The target was a DUF3253 domain-containing protein from Alphaproteobacteria. Its binding site comprised a largely hydrophobic helical patch near the N terminus, together with neighbouring helices and loops of mixed polarity.

Target sequence: MGLSDIARRLFLGSLQPSTETFQRQILNYLHGNGETDAAMLYARIGIDPDEKGQRYAIDQAAQILVNRGEITARRDGRRVDPINAEGRYRLKLRTE

Starting nanobody sequence: QVQLQESGGGLVQAGGSLRLSCAASGSGISVNNAGWYRQAPGKEREFVAAIVGIDLIDYADSVKGRFTISRDNAKNTVYLQMNSLKPEDTAVYYCAVKRNIFAKSPYWGQGTQVTVSS

A model of the two together, with the target as the first chain:
Amino acid sequence: MGLSDIARRLFLGSLQPSTETFQRQILNYLHGNGETDAAMLYARIGIDPDEKGQRYAIDQAAQILVNRGEITARRDGRRVDPINAEGRYRLKLRTE
Amino acid sequence: QVQLQESGGGLVQAGGSLRLSCAASGSGISVNNAGWYRQAPGKEREFVAAIVGIDLIDYADSVKGRFTISRDNAKNTVYLQMNSLKPEDTAVYYCAVKRNIFAKSPYWGQGTQVTVSS
């Protein structure tokens, strides 16, 4: 599957979003917008906040980015793991 | 209850341009996953363009380079800028918006007629 068809296939429903698709969109948004509330960013990606499976899928994608050191996730100023924070955290590109 | 209102269609000479708009309202719907389809007389409805999530955009080959999909989240509106129009672009254009990135079926607008004369 080529990169040039991803949006069409996602929209048509013939392709389900991958972890890598979510990671790319998270990083692209943070590069353009800075520190962001996770729920707001995920809604812009098209996640239904009332659907637990959708939240879990994208929290896992974010957790991978955290583990790689590409972003940080925080709640109330403290580091959290996206997979344990139930969508209540803020995301930021990691700075040195 | 979700409503999608298309506008901006009309009659235009070949080589001309039109900008279609689709304003979404109701039931918390947003245009984060939106697309445009068209249907010419006697033909099946066909894909034109989609914008998905933050930055994923695709076009049908027949319109690539001539049409641009965009959106304004503040107005909950998706657009189709159609340049270098050809008679074969003549069709009813439909807006489609999915409730979320996983949804199997979109909501559909009522359509707006685009007619491109030679």

Residues were numbered sequentially along each chain, not by an antibody scheme. All structures, and all gains, losses and neutral effects, were computed rather than measured. Each step modified the parent sequence, meaning the best design up to that point.

Following D58Y in CDR2, the target was predicted to be bound far better than by the starting sequence. Asp58 had hydrogen-bonded to the backbone of target Ile6, Ala7 and Arg8. Tyr58 gave up those bonds but still lay against Ala7 and Arg8, while binder Phe47 gained contact with target Phe11 and Leu12. Nonpolar packing may have outweighed the lost bonds. The change was carried forward.

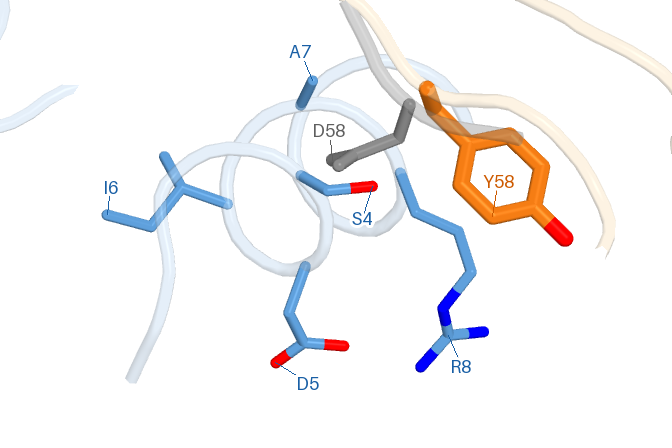
D58Y near target Ile6, Ala7 and Arg8, with the old side chain in gray, the new one in orange and target residues in blue. These views use one predicted model apiece and draw its polar contacts as dashes; only those that persist from model to model count as bonds in the text.

The N32H/L56F variant, built from the new parent sequence, was computed to be the weaker binder. In CDR1, His32 preserved the hydrogen bond from Asn32 to the backbone of target Ala43. In CDR2, Phe56 reached beyond target Leu3 and Ala7 to residues including Leu10, Thr21 and Arg24. These broader contacts did not explain the loss, and the pair was discarded.

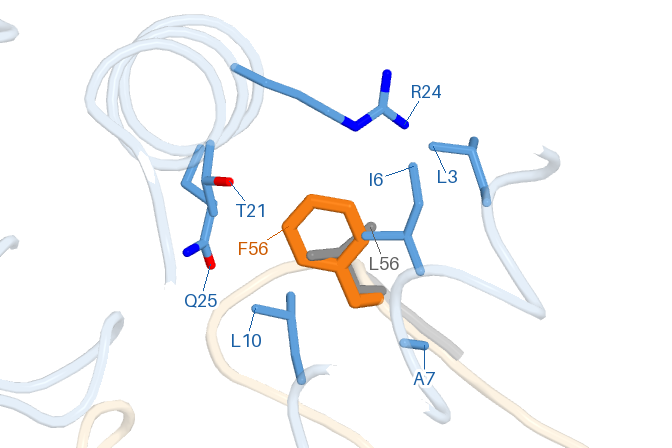
L56F among target Leu3, Ala7, Leu10, Thr21 and Arg24.

For this binder, N33V with I54V was predicted to help binding. Asn33 in CDR1 had only grazed target Phe11 and Gly46, whereas Val33 rested on both, plausibly giving the aromatic ring a better nonpolar partner. In CDR2, the shorter Val54 left target Arg44 and Ile45, met Asn28 and retained a backbone hydrogen bond to Gln25. Both changes entered the parent sequence.

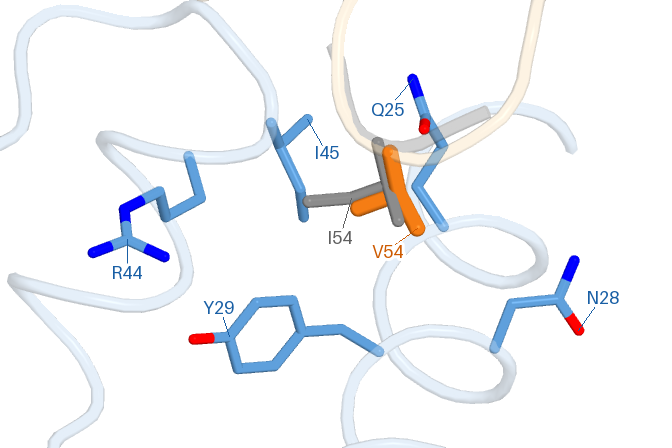
I54V beside target Gln25, Asn28, Tyr29, Arg44 and Ile45.

N32H with A50I likely disfavored complex formation to a large degree. His32 again bonded to target Ala43. In CDR2, Ile50 kept the contact that Ala50 had made with target Phe11 and added Ala7, but binder Asp55 lost its backbone bond to target Gln25. Crowding beside Phe11 was a possible cause, although neither change was tested alone. Neither was kept.

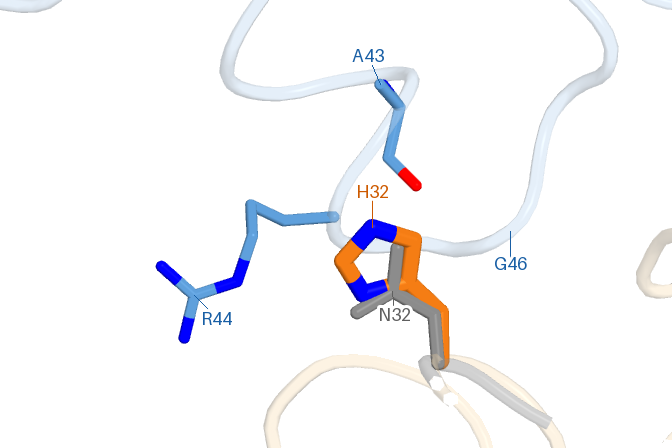
N32H near target Ala43, Arg44 and Gly46.

The model suggested that G53T with Y58K, both in CDR2, left affinity far lower than before. No reliable binding arrangement emerged, so the new contacts were unknown. The parent sequence was retained, with Gly53 skirting target Gln25, Arg44 and Ile45, and Tyr58 against target Ala7 and Arg8.

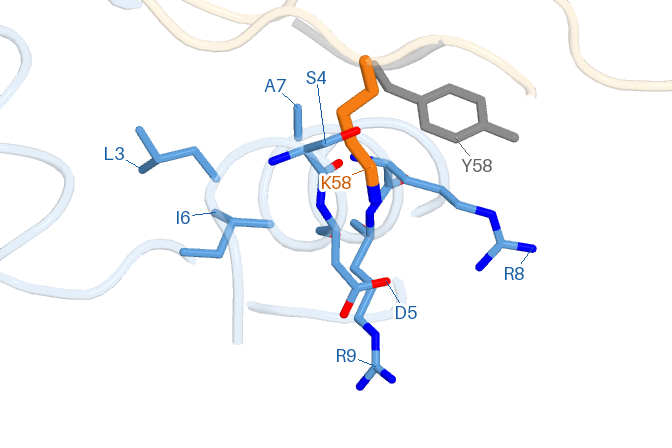
Y58K laid onto the parent's pose, near target Ala7, Arg8 and Arg9.

Following G53D and Y58K, the target was expected to be bound far worse than by the parent sequence. This variant also could not be placed reliably and was dropped. Lysine near target Arg8 might have been repelled, or position 53 might have lacked room for a side chain; the two steps could not separate these possibilities.

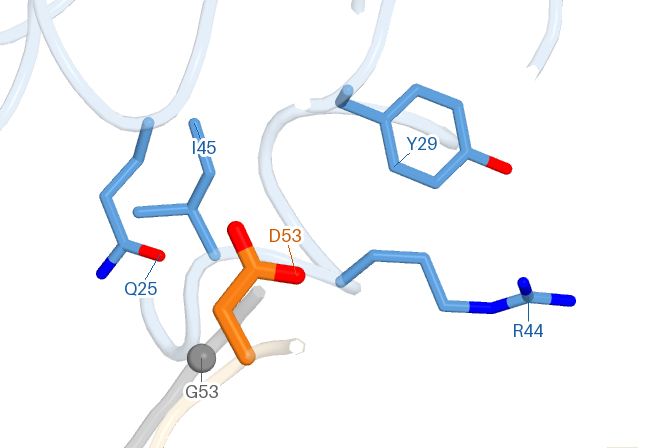
G53D laid onto the parent's pose, near target Gln25, Tyr29, Arg44 and Ile45.

The V33Y/N100H variant was modelled as a much weaker binder than its parent. Tyr33 bonded to the backbone of target Ile45 but lost the valine's contact with Phe11. In CDR3, His100 exchanged packing against target Ile47 for a hydrogen bond to target Gln54. The new polar bonds apparently did not compensate for the lost packing, and the pair was set aside.

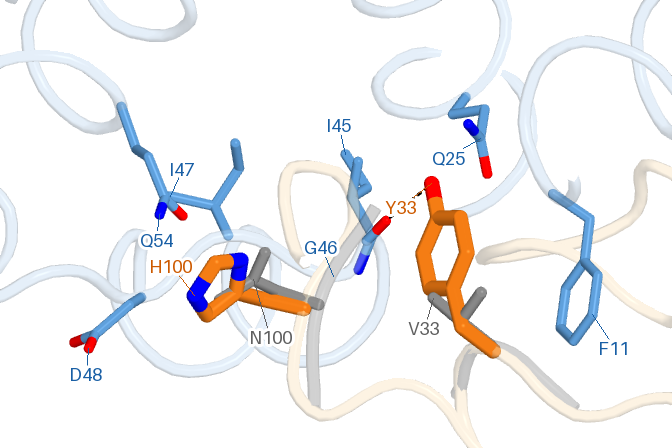
V33Y and N100H with target Phe11, Ile45, Gly46, Ile47 and Gln54.

L56I was predicted to hinder binding. Ile56 still met target Ala7 and Gln25 but traded Leu3 for Leu10, and binder Val54 lost contact with target Asn28. Because the two side chains are isomers, the cost probably reflected shape, with isoleucine branching closer to the backbone. Leu56 stayed.

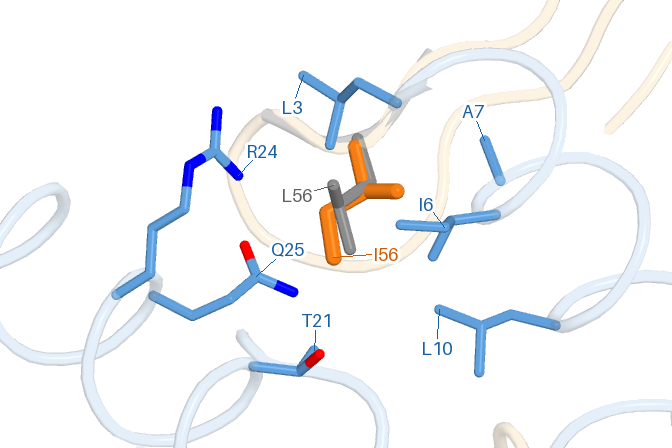
L56I among target Leu3, Ala7, Leu10 and Gln25.

N32Q likely left complex formation about unaffected. The longer amide remained against target Arg44 but no longer bonded to the Ala43 backbone, which suggested that this bond contributed little. The parent sequence kept Asn32.

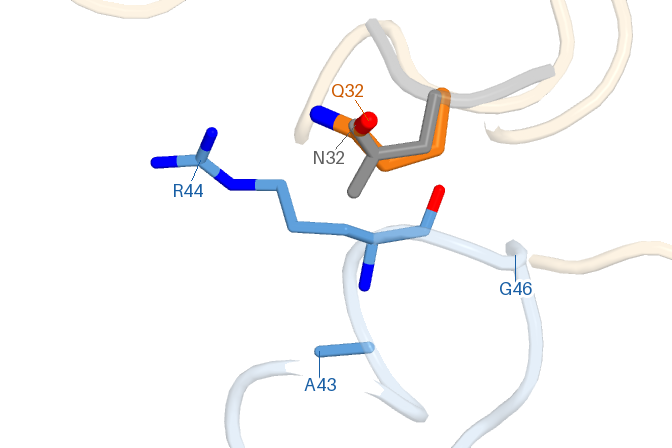
N32Q beside target Ala43, Arg44 and Gly46.

The model suggested that the reversion V54I left affinity roughly where it was. Ile54 maintained the backbone bond to target Gln25 and exchanged Asn28 for Leu41, Arg44 and Ile45. Since either side chain served, the earlier paired gain probably came from N33V. Val54 was retained.

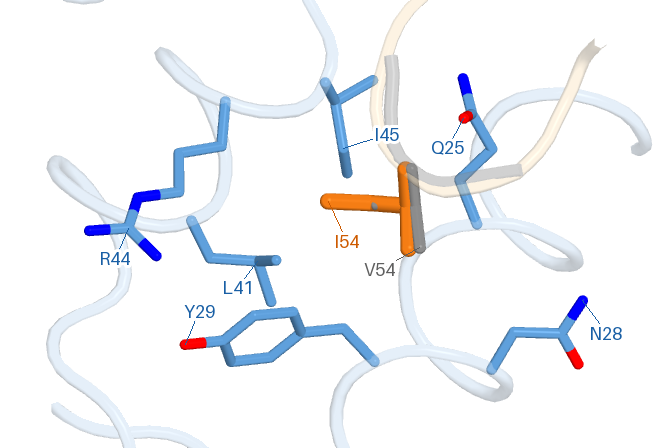
V54I with target Gln25, Asn28, Tyr29, Leu41, Arg44 and Ile45.

Following N32K and I57V, predicted binding was far worse than for the parent sequence. The complex was too uncertain for contacts to be assigned. Lys32 might have brought a positive charge against target Arg44, whereas Ile57 in CDR2 had scarcely reached target Leu3, Ser4 and Ala7. Neither effect was isolated, and both changes were dropped.

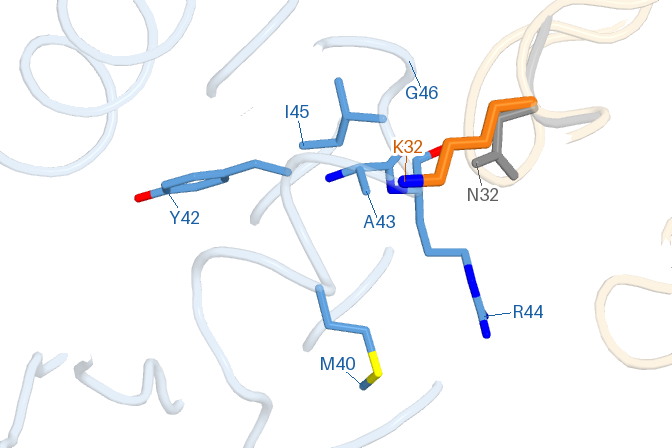
N32K laid onto the parent's pose, near target Ala43, Arg44 and Ile45.

The D55A/Y58R variant was computed to be much the weaker binder. In CDR2, Ala55 could form neither the aspartate's salt bridge to target Arg24 nor its hydrogen bond to Asn28. The binder shifted, and Arg58 lay near the like-charged Arg24, without the tyrosine's contacts to target Ala7 and Arg8. Poorer charge complementarity was a plausible cause. The parent sequence stood.

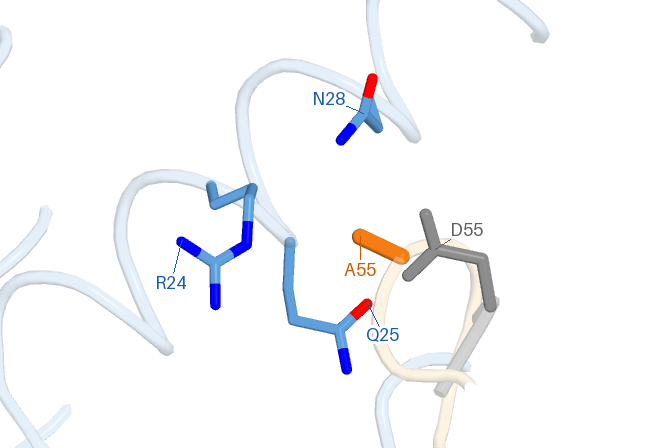
D55A beside target Arg24, Gln25 and Asn28.

For this binder, G35N in CDR1 was predicted to hinder binding. Gly35 had hardly contacted target Phe11. Asn35 met the ring directly, but binder Tyr37, Ala50 and Val52 all lost it. Glycine appeared to leave the space that let Phe11 settle among those residues, and it was kept.

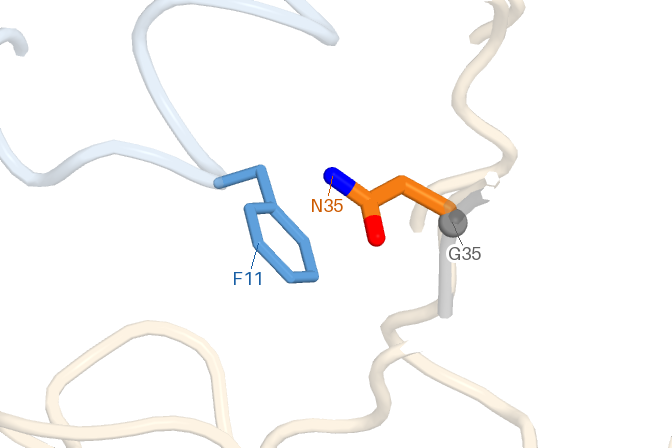
G35N next to target Phe11.

G35F with G53F likely disfavored complex formation strongly. In place of marginal glycine contacts, Phe35 pressed against target Leu10 and Phe11, and Phe53 against target Pro17, Phe22, Gln25 and Ile45. However, binder Val33 lost target Phe11 and Gly46, and binder Phe47 lost target Arg8. The rings may have displaced better-fitting contacts, and neither was adopted.

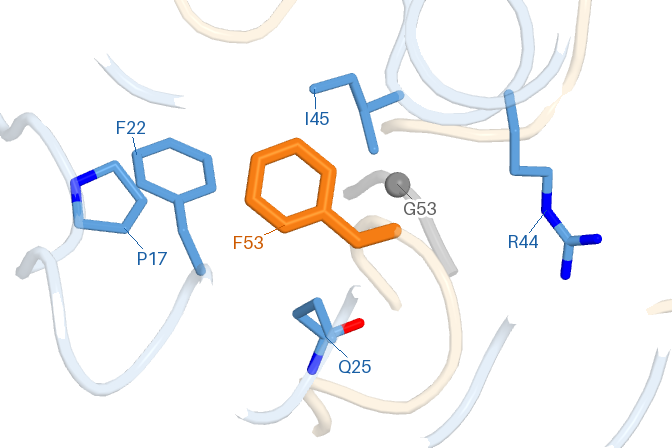
G53F among target Pro17, Phe22, Gln25 and Ile45.

The model suggested that N32S with K98Y left affinity far lower, with no dependable placement of the binder. Lys98 in CDR3 had lain against target Phe11 and hydrogen-bonded to the backbone of Leu10 and Phe11. Tyrosine probably could not reproduce this arrangement at the helix end, although a contribution from N32S was not excluded. The pair was rejected.

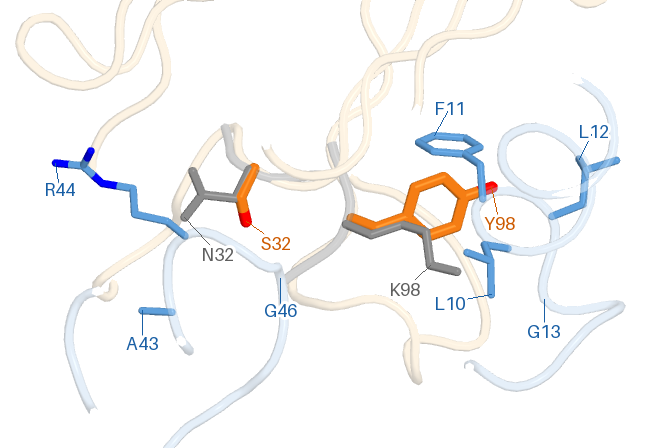
K98Y and N32S laid onto the parent's pose, near target Leu10, Phe11, Ala43 and Arg44.

Following G53H and V54N, the target was predicted to be bound far worse. No trustworthy complex was available to explain the loss. Histidine added bulk at a glycine position, while asparagine put a polar group where valine had met target Tyr29, and either might have contributed. The parent sequence was unchanged.

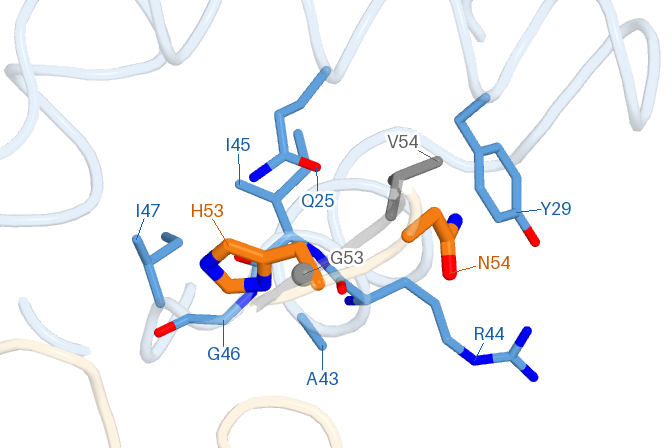
G53H and V54N laid onto the parent's pose, near target Gln25, Tyr29, Arg44 and Ile45.

The Y59F variant was modelled as neither clearly stronger nor weaker than its parent. Either ring at this CDR2 position only brushed target Ser4, so the hydroxyl seemed to matter little to the interface. Tyr59 remained.

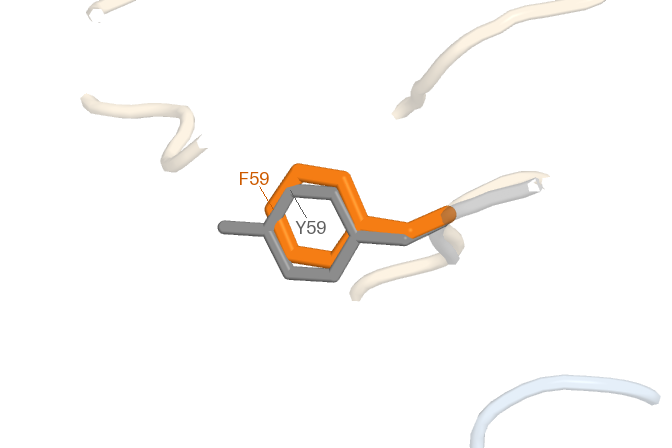
Y59F, with no target residue close enough to be drawn.

N32I with V52L was expected to hinder binding. Ile32 lay against target Arg44 and Ile45 without the bond to Ala43. In CDR2, Leu52 added target Ala7 to the valine's contacts with Leu10 and Phe11, while binder Asp55 lost its backbone bond to target Gln25. The larger side chain may have disturbed the loop, but the changes were not separated. Neither was kept.

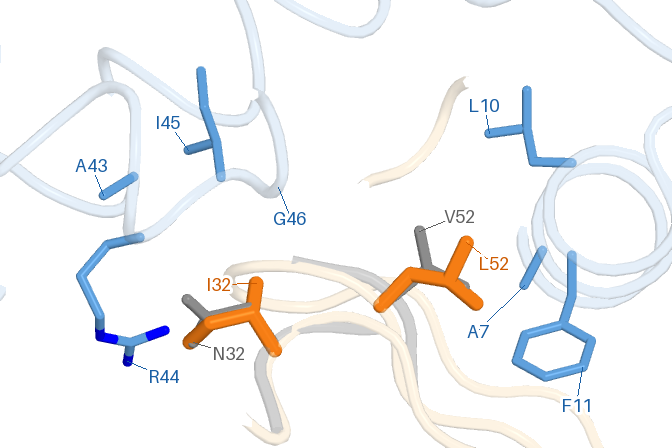
V52L and N32I with target Ala7, Leu10, Phe11, Ala43, Arg44 and Ile45.

N32G with L56M likely disfavored complex formation. Gly32 largely withdrew from target Ala43 and Arg44, and Met56 exchanged target Gln25 for Leu10 and Thr21. Binder Val33 and Ile101 also stopped packing against target Gly46. The loss could not be assigned to either change, and both were discarded.

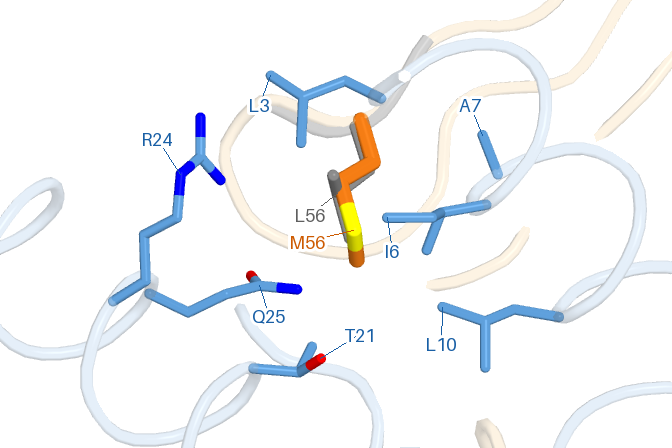
L56M among target Leu3, Ala7, Leu10, Thr21 and Gln25.

The best design overall carried N33V, I54V and D58Y. It was predicted to bind far better than the starting nanobody, with a confidently modelled interface.

Final sequence: QVQLQESGGGLVQAGGSLRLSCAASGSGISVNVAGWYRQAPGKEREFVAAIVGVDLIYYADSVKGRFTISRDNAKNTVYLQMNSLKPEDTAVYYCAVKRNIFAKSPYWGQGTQVTVSS

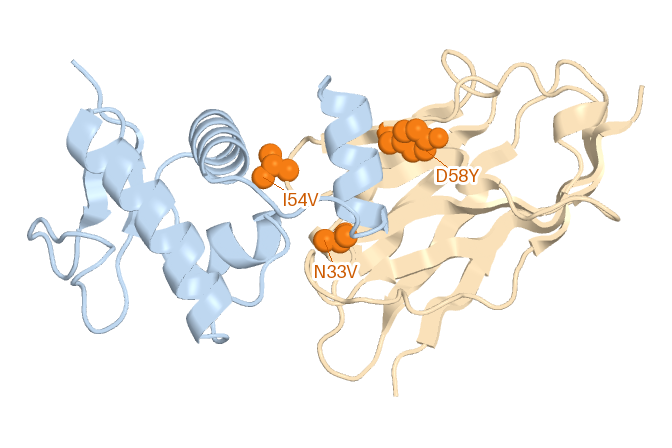
The final complex, with the target in pale blue, the binder in pale orange and the side chains that differ from the start as orange spheres.

Overall, the predictions favored a nonpolar pocket around target Phe11, formed by binder Val33, Tyr37, Phe47, Ala50 and Val52, with Gly35 leaving room and Lys98 bonding to the target backbone. Along the same target helix, they favored tyrosine over aspartate at binder position 58, and leucine at 56. Binder position 54 accepted valine or isoleucine, beside an acidic Asp55 paired with target Arg24, while binder Asn100, Ile101 and Phe102 rested on the target loops. Conservative changes at binder positions 32 and 59 were tolerated. The predictions disfavored added bulk around target Phe11 and, on evidence from paired changes only, replacement of binder Gly53, Asp55 or Lys98 and positive charge at positions 32 or 58. Larger side chains often gained contacts without improving predicted binding, so fit appeared to matter more than reach.